Q: The target is a DUF2383 domain-containing protein from Chitinophaga: MQQGKTAAVLEDLIKINNDRIEGYEKAMKQAEDEDLKMLFGRMLEESRQYTEELNRLPGSQSDDGEKDTTMAGKIYRTWMDVKVSFGGADRHSILASCEFGEDAAQKSYRQALEQDLPEDVRTVVARQQAALKASHDKIRHLRDIEAVNK

The starting antibody Fv, with heavy chain (HC) and light chain (LC) each numbered sequentially, is: VH: EVQLVESGGGLVQPGGSLRLSCAASGFTFSDNWMNWVRQAPGKGLEWVGEILNKPSSYTTHYAESVKGRFTISRDDSKNSLYLQMNSLKTEDTAVYYCARTSLSLELLDFGVKPFDPWGQGTTVTVSS VL: DIVMTQTPLSLSVTPGQPASISCKSSQSLLGYRGKNYLNWVLQKPGQSPQRLIYEASKRSSGVPDRFSGSGSGTDFTLKISRVEAEDVGVYYCMQNKRPPTFGQGTKLEIK

A model of the two together, with the target as the first chain:
Amino acid sequence: MQQGKTAAVLEDLIKINNDRIEGYEKAMKQAEDEDLKMLFGRMLEESRQYTEELNRLPGSQSDDGEKDTTMAGKIYRTWMDVKVSFGGADRHSILASCEFGEDAAQKSYRQALEQDLPEDVRTVVARQQAALKASHDKIRHLRDIEAVNK
Amino acid sequence: EVQLVESGGGLVQPGGSLRLSCAASGFTFSDNWMNWVRQAPGKGLEWVGEILNKPSSYTTHYAESVKGRFTISRDDSKNSLYLQMNSLKTEDTAVYYCARTSLSLELLDFGVKPFDPWGQGTTVTVSS
Amino acid sequence: DIVMTQTPLSLSVTPGQPASISCKSSQSLLGYRGKNYLNWVLQKPGQSPQRLIYEASKRSSGVPDRFSGSGSGTDFTLKISRVEAEDVGVYYCMQNKRPPTFGQGTKLEIK
Repeated sequence: MQQGKTAAVLEDLIKINNDRIEGYEKAMKQAEDEDLKMLFGRMLEESRQYTEELNRLPGSQSDDGEKDTTMAGKIYRTWMDVKVSFGGADRHSILASCEFGEDAAQKSYRQALEQDLPEDVRTVVARQQAALKASHDKIRHLRDIEAVNK
Repeated sequence: EVQLVESGGGLVQPGGSLRLSCAASGFTFSDNWMNWVRQAPGKGLEWVGEILNKPSSYTTHYAESVKGRFTISRDDSKNSLYLQMNSLKTEDTAVYYCARTSLSLELLDFGVKPFDPWGQGTTVTVSS
Repeated sequence: DIVMTQTPLSLSVTPGQPASISCKSSQSLLGYRGKNYLNWVLQKPGQSPQRLIYEASKRSSGVPDRFSGSGSGTDFTLKISRVEAEDVGVYYCMQNKRPPTFGQGTKLEIK
């Protein structure tokens, strides 16, 4: 009986993606560099697409509703922390904050894949995790280059 | 052929309003960022503002000289860019150009590639 | 804002001779992987501007190879190896590392 657990997992992943959208929207407003605005737009669009995909999966809408969303409570310190902690407007500071938020997204997807998910749901979540890992690596790379170019 | 055509210029009194349009053809308009640039009579080029694409949430940025008075918008279904100008001043008298900024996310060609092409311009005159 | 300063502001050249225009920025224009977000734009008399050079040294499509750009960081140069009559106009440098800003322009005339 996976329906309640699946719904809770999908809600958590939708939340982290919505937080990621808000985080990159804030990063885009803070960024002065035009090439970073292009990059952050890519990151935003990824999470918008993932949210749409997750909402179309069976069980994504809570049929049972509210009860017992224990997975939601374990995914904290999320992109929420990143979007409220933006302090510096410089290229390195913005990228470092984004990299921290990418770590949170990776953790959330790792925890979701530890759950007993239907195969069709697991396939989508695993693909999204792999794509987010590539985005994480790109943000980390840009941050490290920026530290050198200081 | 990649082409941008501005329209909507004209004579307007100070304090008035005017809306400019820019029609795009020959490229995938929705993939690109768009800009307005102006040139006062006998003067150099001045950037007015930009509007980003859908992935970047259609974010807009403006030069300080027009912030709060001008609004940039786009309609991707019509391949069209717009400039709404309110509270016009005599200093806003200029030829207004639209210009495309193209993007590459490819690692070896990563970058923002500005202002190619430009439109032919449309003239706005703010005078009593 | 990043301030762009061009020198000279006016240039008169005999056909066939070289020309050189300097552009200095108030801040470094270096971006990802050392790319310089510096561009050169030409406005011929009575025409719209056209981009000649982007990323400091890359020619736009259709731009003759007698035009070349060089420089890095804050100091940039546009060179025309042999000026032709069709090269008359105003040359602007402009940066797009940040919200775009233009130099004052350099007017090129033929003697």

A: Every structure and change in binding discussed here is a prediction, not a measurement.

Q: Is there any binding benefit from HC P55A/S56G/G111S with LC R98K?

A: None. The mutant is predicted to be far worse. In the starting sequence, HC Pro55 rests against target Gly41 and Glu45, HC Ser56 hydrogen-bonds to the backbone of target Lys37, and LC Arg98 forms salt bridges with target Glu32 and Asp33. The mutant cannot be placed reliably on the target, so which contacts survive is unknown.

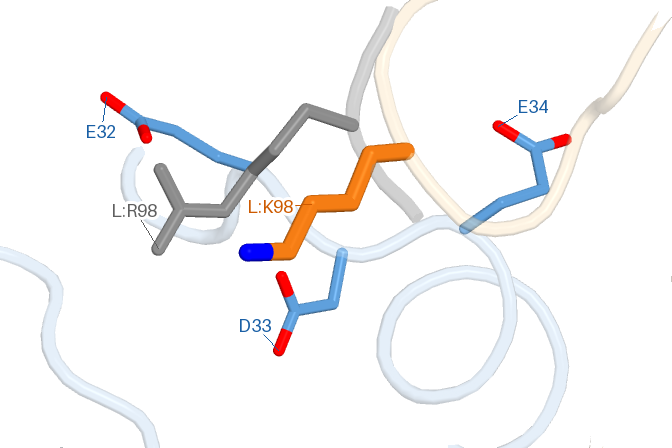
LC R98K beside target Glu32, Asp33 and Glu34, with the old side chain gray, the new one orange and target residues blue. Throughout, dashed lines are the polar contacts of just the one model drawn; only those that persist from model to model count as bonds in the text.

Q: Tell me if HC W33F/S56G with LC Y37F/R98K compromises binding.

A: Yes, predicted binding is badly compromised. HC Trp33 lies against target Glu34, Lys37 and Met38, and LC Tyr37 hydrogen-bonds to target Asp35. Phenylalanine offers less surface than tryptophan and lacks tyrosine's hydroxyl. Either loss could matter, but there is no dependable structure to check.

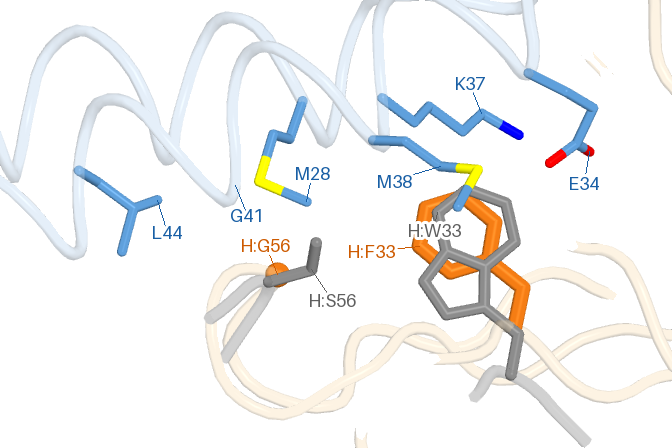
HC W33F/S56G near target Glu34, Lys37, Met38 and Gly41.

Q: Is the HC K54E/S56T/T59F/S104V mutant a stronger binder?

A: No, it is modelled as much weaker, with no clear binding position. HC Lys54, Thr59 and Ser104 only graze target Arg48, Met28 and Met38, respectively. Added bulk might crowd the site or disturb the hydrogen bond from HC Ser56, but the contacts don't settle it.

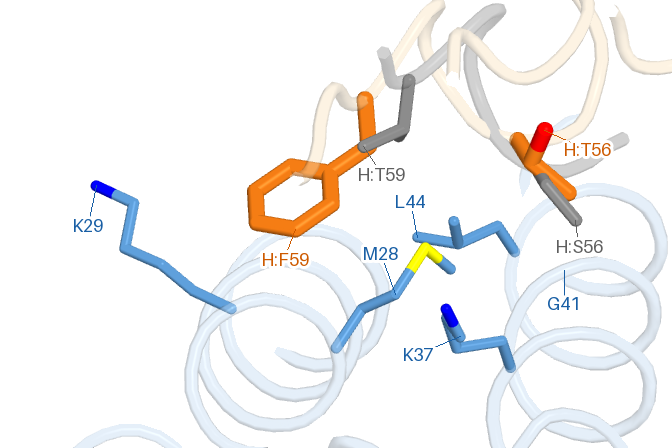
HC S56T/T59F near target Met28, Lys29 and Lys37.

Q: Claim: HC N32Y/P55A/S56G with LC R33N binds better than the parent sequence. Agree or disagree?

A: Disagree; it is predicted to bind far worse. HC Ala55 and Gly56 only brush the target, giving up the proline's packing and the serine's hydrogen bond. The antibody shifts, parting HC Leu52 from target Lys37, LC Tyr32 from target Ile145 and LC Lys97 from target Asp33. HC position 32 and LC position 33 make no lasting contact before or after.

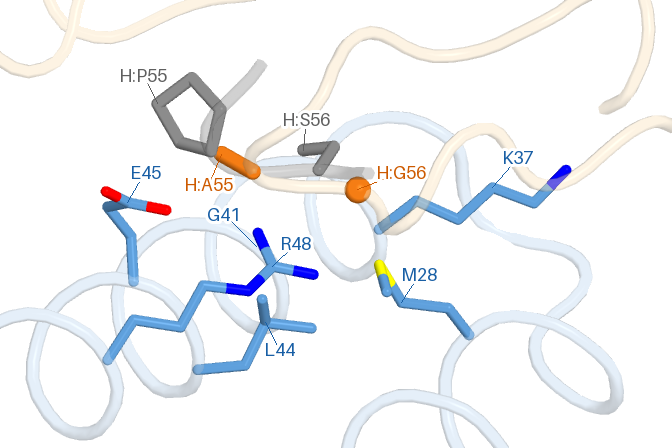
HC P55A/S56G near target Lys37, Gly41 and Glu45.

Q: Classify the effect of HC S56G/G111E with LC Y37L/R98K on binding as increased, decreased or unchanged.

A: Sharply decreased in the prediction, so the starting sequence remains the parent. Leucine cannot reproduce the hydrogen bond from LC Tyr37 to target Asp35, and HC Glu111 may bring negative charge too near the target's acidic stretch, Glu32 to Asp35. Both ideas are inferences, since no trustworthy complex emerges.

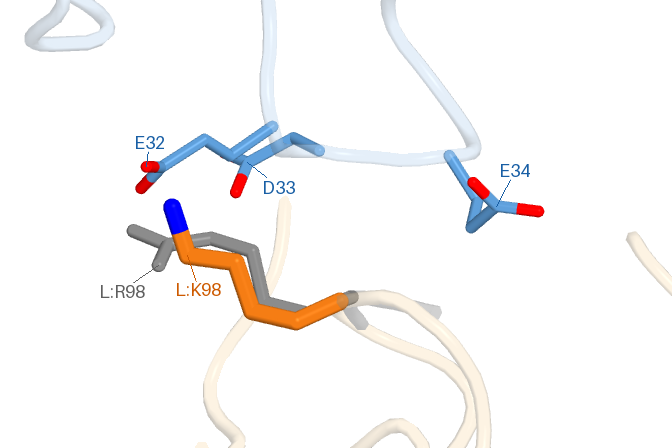
LC R98K laid onto the parent's pose, beside target Glu32, Asp33 and Glu34.

Q: Any binding benefit from HC S56G/G111S with LC R33F?

A: Yes, a predicted benefit, and this becomes the parent sequence. LC Arg33 has no stable partner, whereas phenylalanine there packs against target Asp35 and Leu39. HC Gly56 loses the serine's hydrogen bond, but HC Ser57 gains one to target Glu25 and HC Thr59 meets target Lys29. HC Ser111 still only skims target Met38, and some packing elsewhere goes. Both HC replacements also appear in the first mutant, so their company seems to matter.

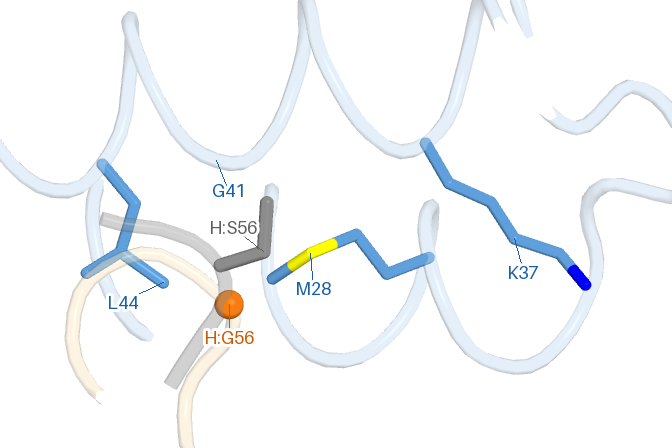
HC S56G near target Met28, Lys37 and Gly41.

Q: Tell me if HC K54E/P55D/S111Q with LC Y37N compromises binding.

A: Yes, computed binding suffers severely, and the mutant has no reliable placement. HC Pro55 sits against target Glu45, so aspartate there, beside another new acid, plausibly meets repulsion. LC Y37N also removes the ring that lies on target Asp35.

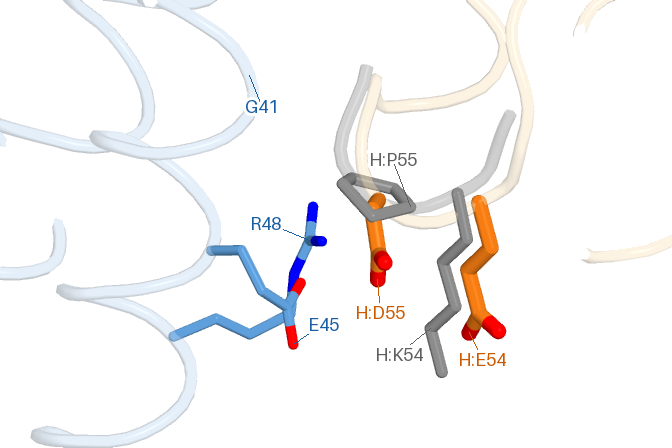
HC K54E/P55D laid onto the parent's pose, near target Gly41, Glu45 and Arg48.

Q: Is HC L105F/E106L with LC F33R a stronger binder?

A: No, it is expected to be far weaker. It removes the LC Phe33 ring from target Asp35 and Leu39 and enlarges HC Leu105, which touches target Met38. HC Glu106 has no regular contact. Without a credible structure for the mutant, the blame can't be divided.

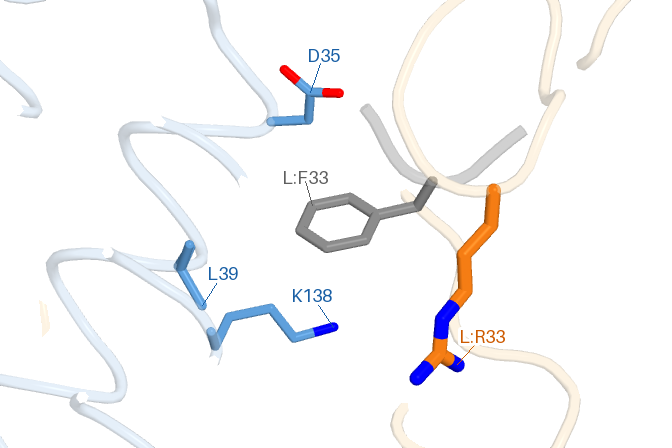
LC F33R laid onto the parent's pose, near target Asp35, Leu39 and Lys138.

Q: Claim: HC P55Q with LC Y37K/K97R/P99N binds better than the parent sequence. Agree or disagree?

A: Agree, it is predicted to bind better, and these replacements carry forward. LC Lys37 turns simple packing on target Asp35 into a salt bridge. Where proline hardly reaches the target, LC Asn99 hydrogen-bonds to target Lys37 and pairs backbone to backbone with target Glu32, perhaps helped by the backbone NH that proline lacks. HC Gln55 keeps contact with target Glu45, adds Gly41 and makes a backbone hydrogen bond to Arg48. LC Arg97 preserves the lysine's bonds to target Asp33 and Glu34. No single replacement can take the credit.

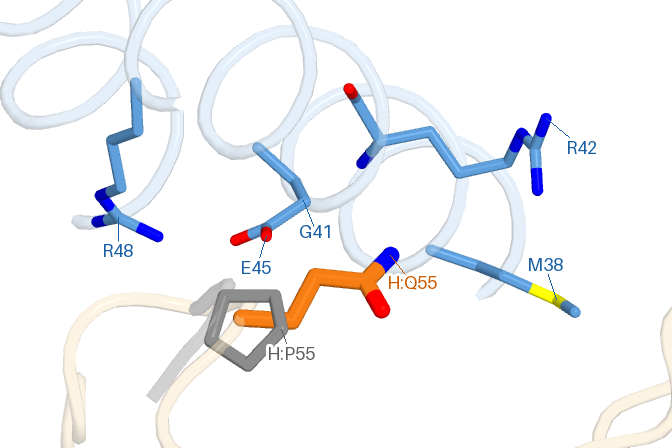
HC P55Q near target Gly41, Glu45 and Arg48.

Q: Classify binding after HC W33Y/S104A/L105I/S111I: increased, decreased or unchanged?

A: Greatly decreased, as modelled. These positions all border target Met38: HC Trp33 and Leu105 press against it, while HC Ser104 and Ser111 graze it. A smaller ring and beta-branched side chains may spoil that fit, though the mutant's binding position is uncertain.

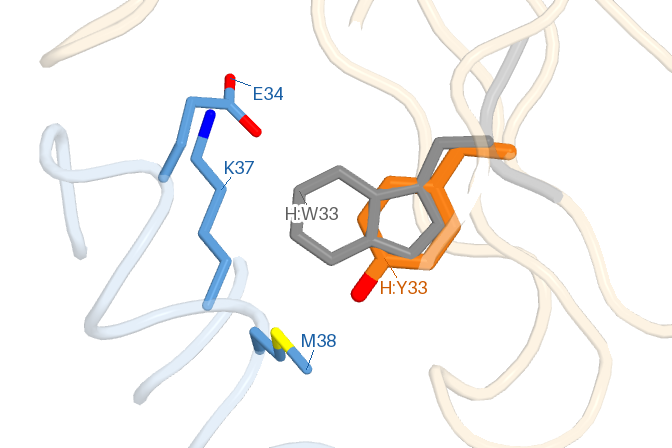
HC W33Y near target Glu34, Lys37 and Met38.

Q: Any binding benefit from HC Q55A with LC R97K/N99I?

A: No benefit and no harm are predicted, so the parent sequence stays. HC Ala55 retains the backbone bond to target Arg48. LC Lys97 lacks the salt bridge to target Asp33, and LC Ile99 touches target Glu32 without the asparagine's hydrogen bonds. New bonds from HC Thr60 and His61 to target Lys29 may compensate.

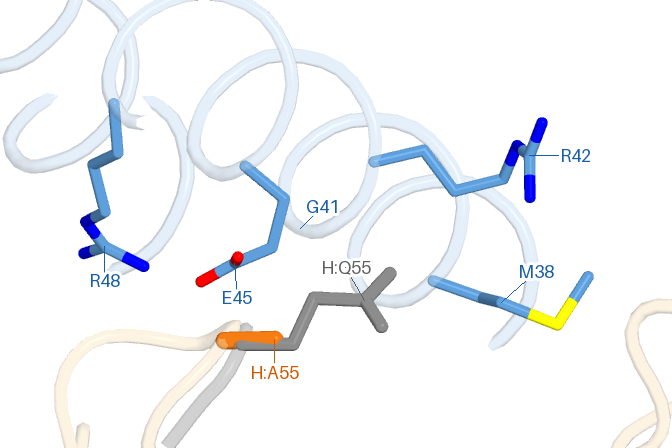
HC Q55A near target Gly41, Glu45 and Arg48.

Q: Tell me if HC F110Y with LC R98N compromises binding.

A: It doesn't; it strengthens predicted binding and gives the new parent sequence. HC Tyr110 keeps the ring's packing on target Met38 and Arg42 and adds a hydrogen bond to that arginine. LC Asn98 stays against target Glu32, losing a salt bridge but also removing a positive charge near target Arg91. Relief of that repulsion may outweigh the loss.

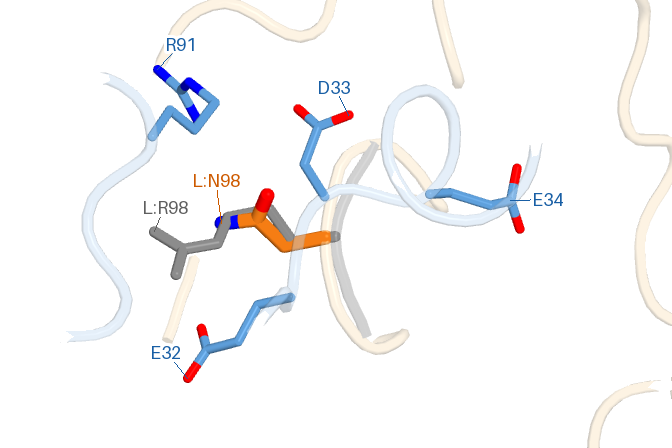
LC R98N near target Glu32, Asp33, Glu34 and Arg91.

Q: Is HC S57Y with LC Y32V/F33Y a stronger binder?

A: No, it is computed to be weaker. HC Tyr57 lies against target Glu25 and Leu44 but loses the serine's hydrogen bonds to target Glu25 and Arg48. LC Val32 no longer reaches target Asp33, Arg91 or Glu146, the last a hydrogen-bond partner of the tyrosine. LC Tyr33 contacts target Asp35 as before, so the other replacements seem likelier causes.

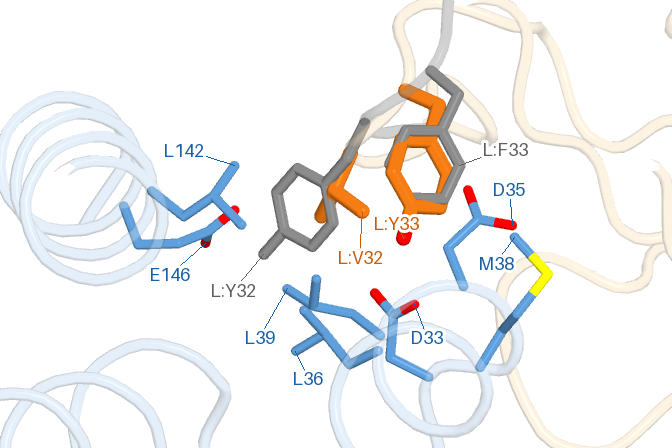
LC Y32V/F33Y near target Asp35, Leu36, Leu142 and Glu146.

Q: Claim: HC S57R/L105G with LC F33G binds better than the parent sequence. Agree or disagree?

A: Disagree; predicted binding is far worse. HC Arg57 gains a salt bridge to target Glu25, but the glycines strip packing from target Met38 and Asp35. Hydrogen bonds to target Arg48 and Arg42 also disappear. The new charge pair apparently cannot cover those losses.

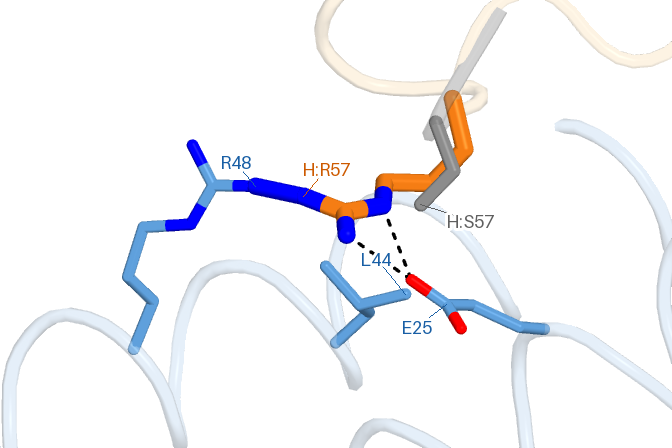
HC S57R near target Glu25, Leu44 and Arg48.

Q: Classify the effect of HC L105F/Y110F with LC N98K as increased, decreased or unchanged binding.

A: Decreased, by prediction. HC Phe105 adds contact with target Arg42, while HC Phe110 loses the hydrogen bond to it. LC Lys98 still touches target Glu32 but forms no salt bridge. The restored positive charge or the larger HC Phe105 may be unwelcome, though the contacts show neither directly.

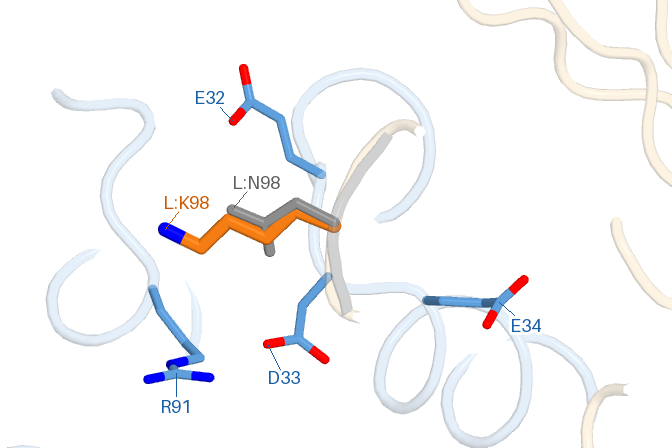
LC N98K near target Glu32, Asp33 and Arg91.

Q: Any binding benefit from HC Q55A/Y110F?

A: No benefit, no harm in the prediction, and the parent sequence is kept. HC Ala55 still meets target Glu45 and Arg48, and HC Phe110 still covers target Met38 and Arg42. The tyrosine's hydrogen bond therefore looks dispensable. That points toward LC R98N as the source of the earlier gain, without strictly isolating it.

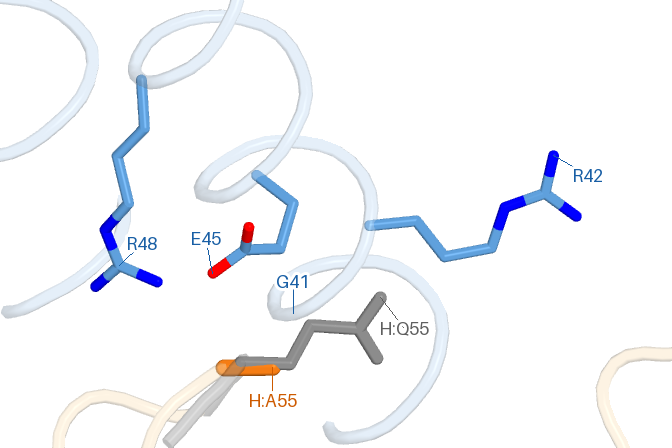
HC Q55A beside target Gly41, Arg42, Glu45 and Arg48.

Q: Which design is best overall?

A: The one carrying HC P55Q/S56G/F110Y/G111S and LC R33F/Y37K/K97R/R98N/P99N. It has a confidently modelled interface and is predicted to bind far better than the start: VH: EVQLVESGGGLVQPGGSLRLSCAASGFTFSDNWMNWVRQAPGKGLEWVGEILNKQGSYTTHYAESVKGRFTISRDDSKNSLYLQMNSLKTEDTAVYYCARTSLSLELLDYSVKPFDPWGQGTTVTVSS VL: DIVMTQTPLSLSVTPGQPASISCKSSQSLLGYFGKNKLNWVLQKPGQSPQRLIYEASKRSSGVPDRFSGSGSGTDFTLKISRVEAEDVGVYYCMQNRNNPTFGQGTKLEIK

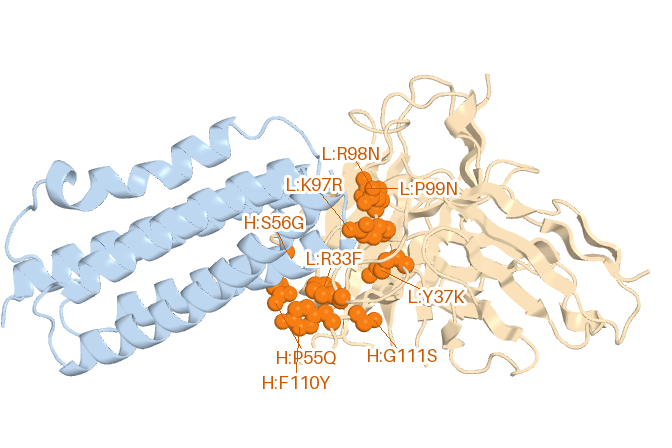
The final complex, with the target pale blue, the antibody pale orange and side chains that differ from the start as orange spheres.

Q: What does this target want from a binder?

A: The predictions favor hydrophobic cover around target Met38, supplied by HC Trp33, Leu105, Val112 and an aromatic ring at HC position 110. Nearby, they favor small, polar HC Ser57 between target Glu25 and Arg48, with either glutamine or alanine at HC position 55 in the improved background.

Along the target's acidic stretch, they favor selectively placed positive charge: LC Lys37 at target Asp35 and LC Arg97 at target Asp33, but neutral LC Asn98 near target Arg91. LC Asn99 adds hydrogen bonds, though these appear replaceable. Aromatic LC Tyr32 reaches from target Asp35 to Leu142 and Glu146, with LC Phe33 also resting on target Asp35.

They disfavor mutants that put acids near target Glu45, reshape the side chains around target Met38, enlarge HC Ser57 or remove the rings at LC positions 32 and 33. Because every mutant combines replacements, each of these preferences is an inference.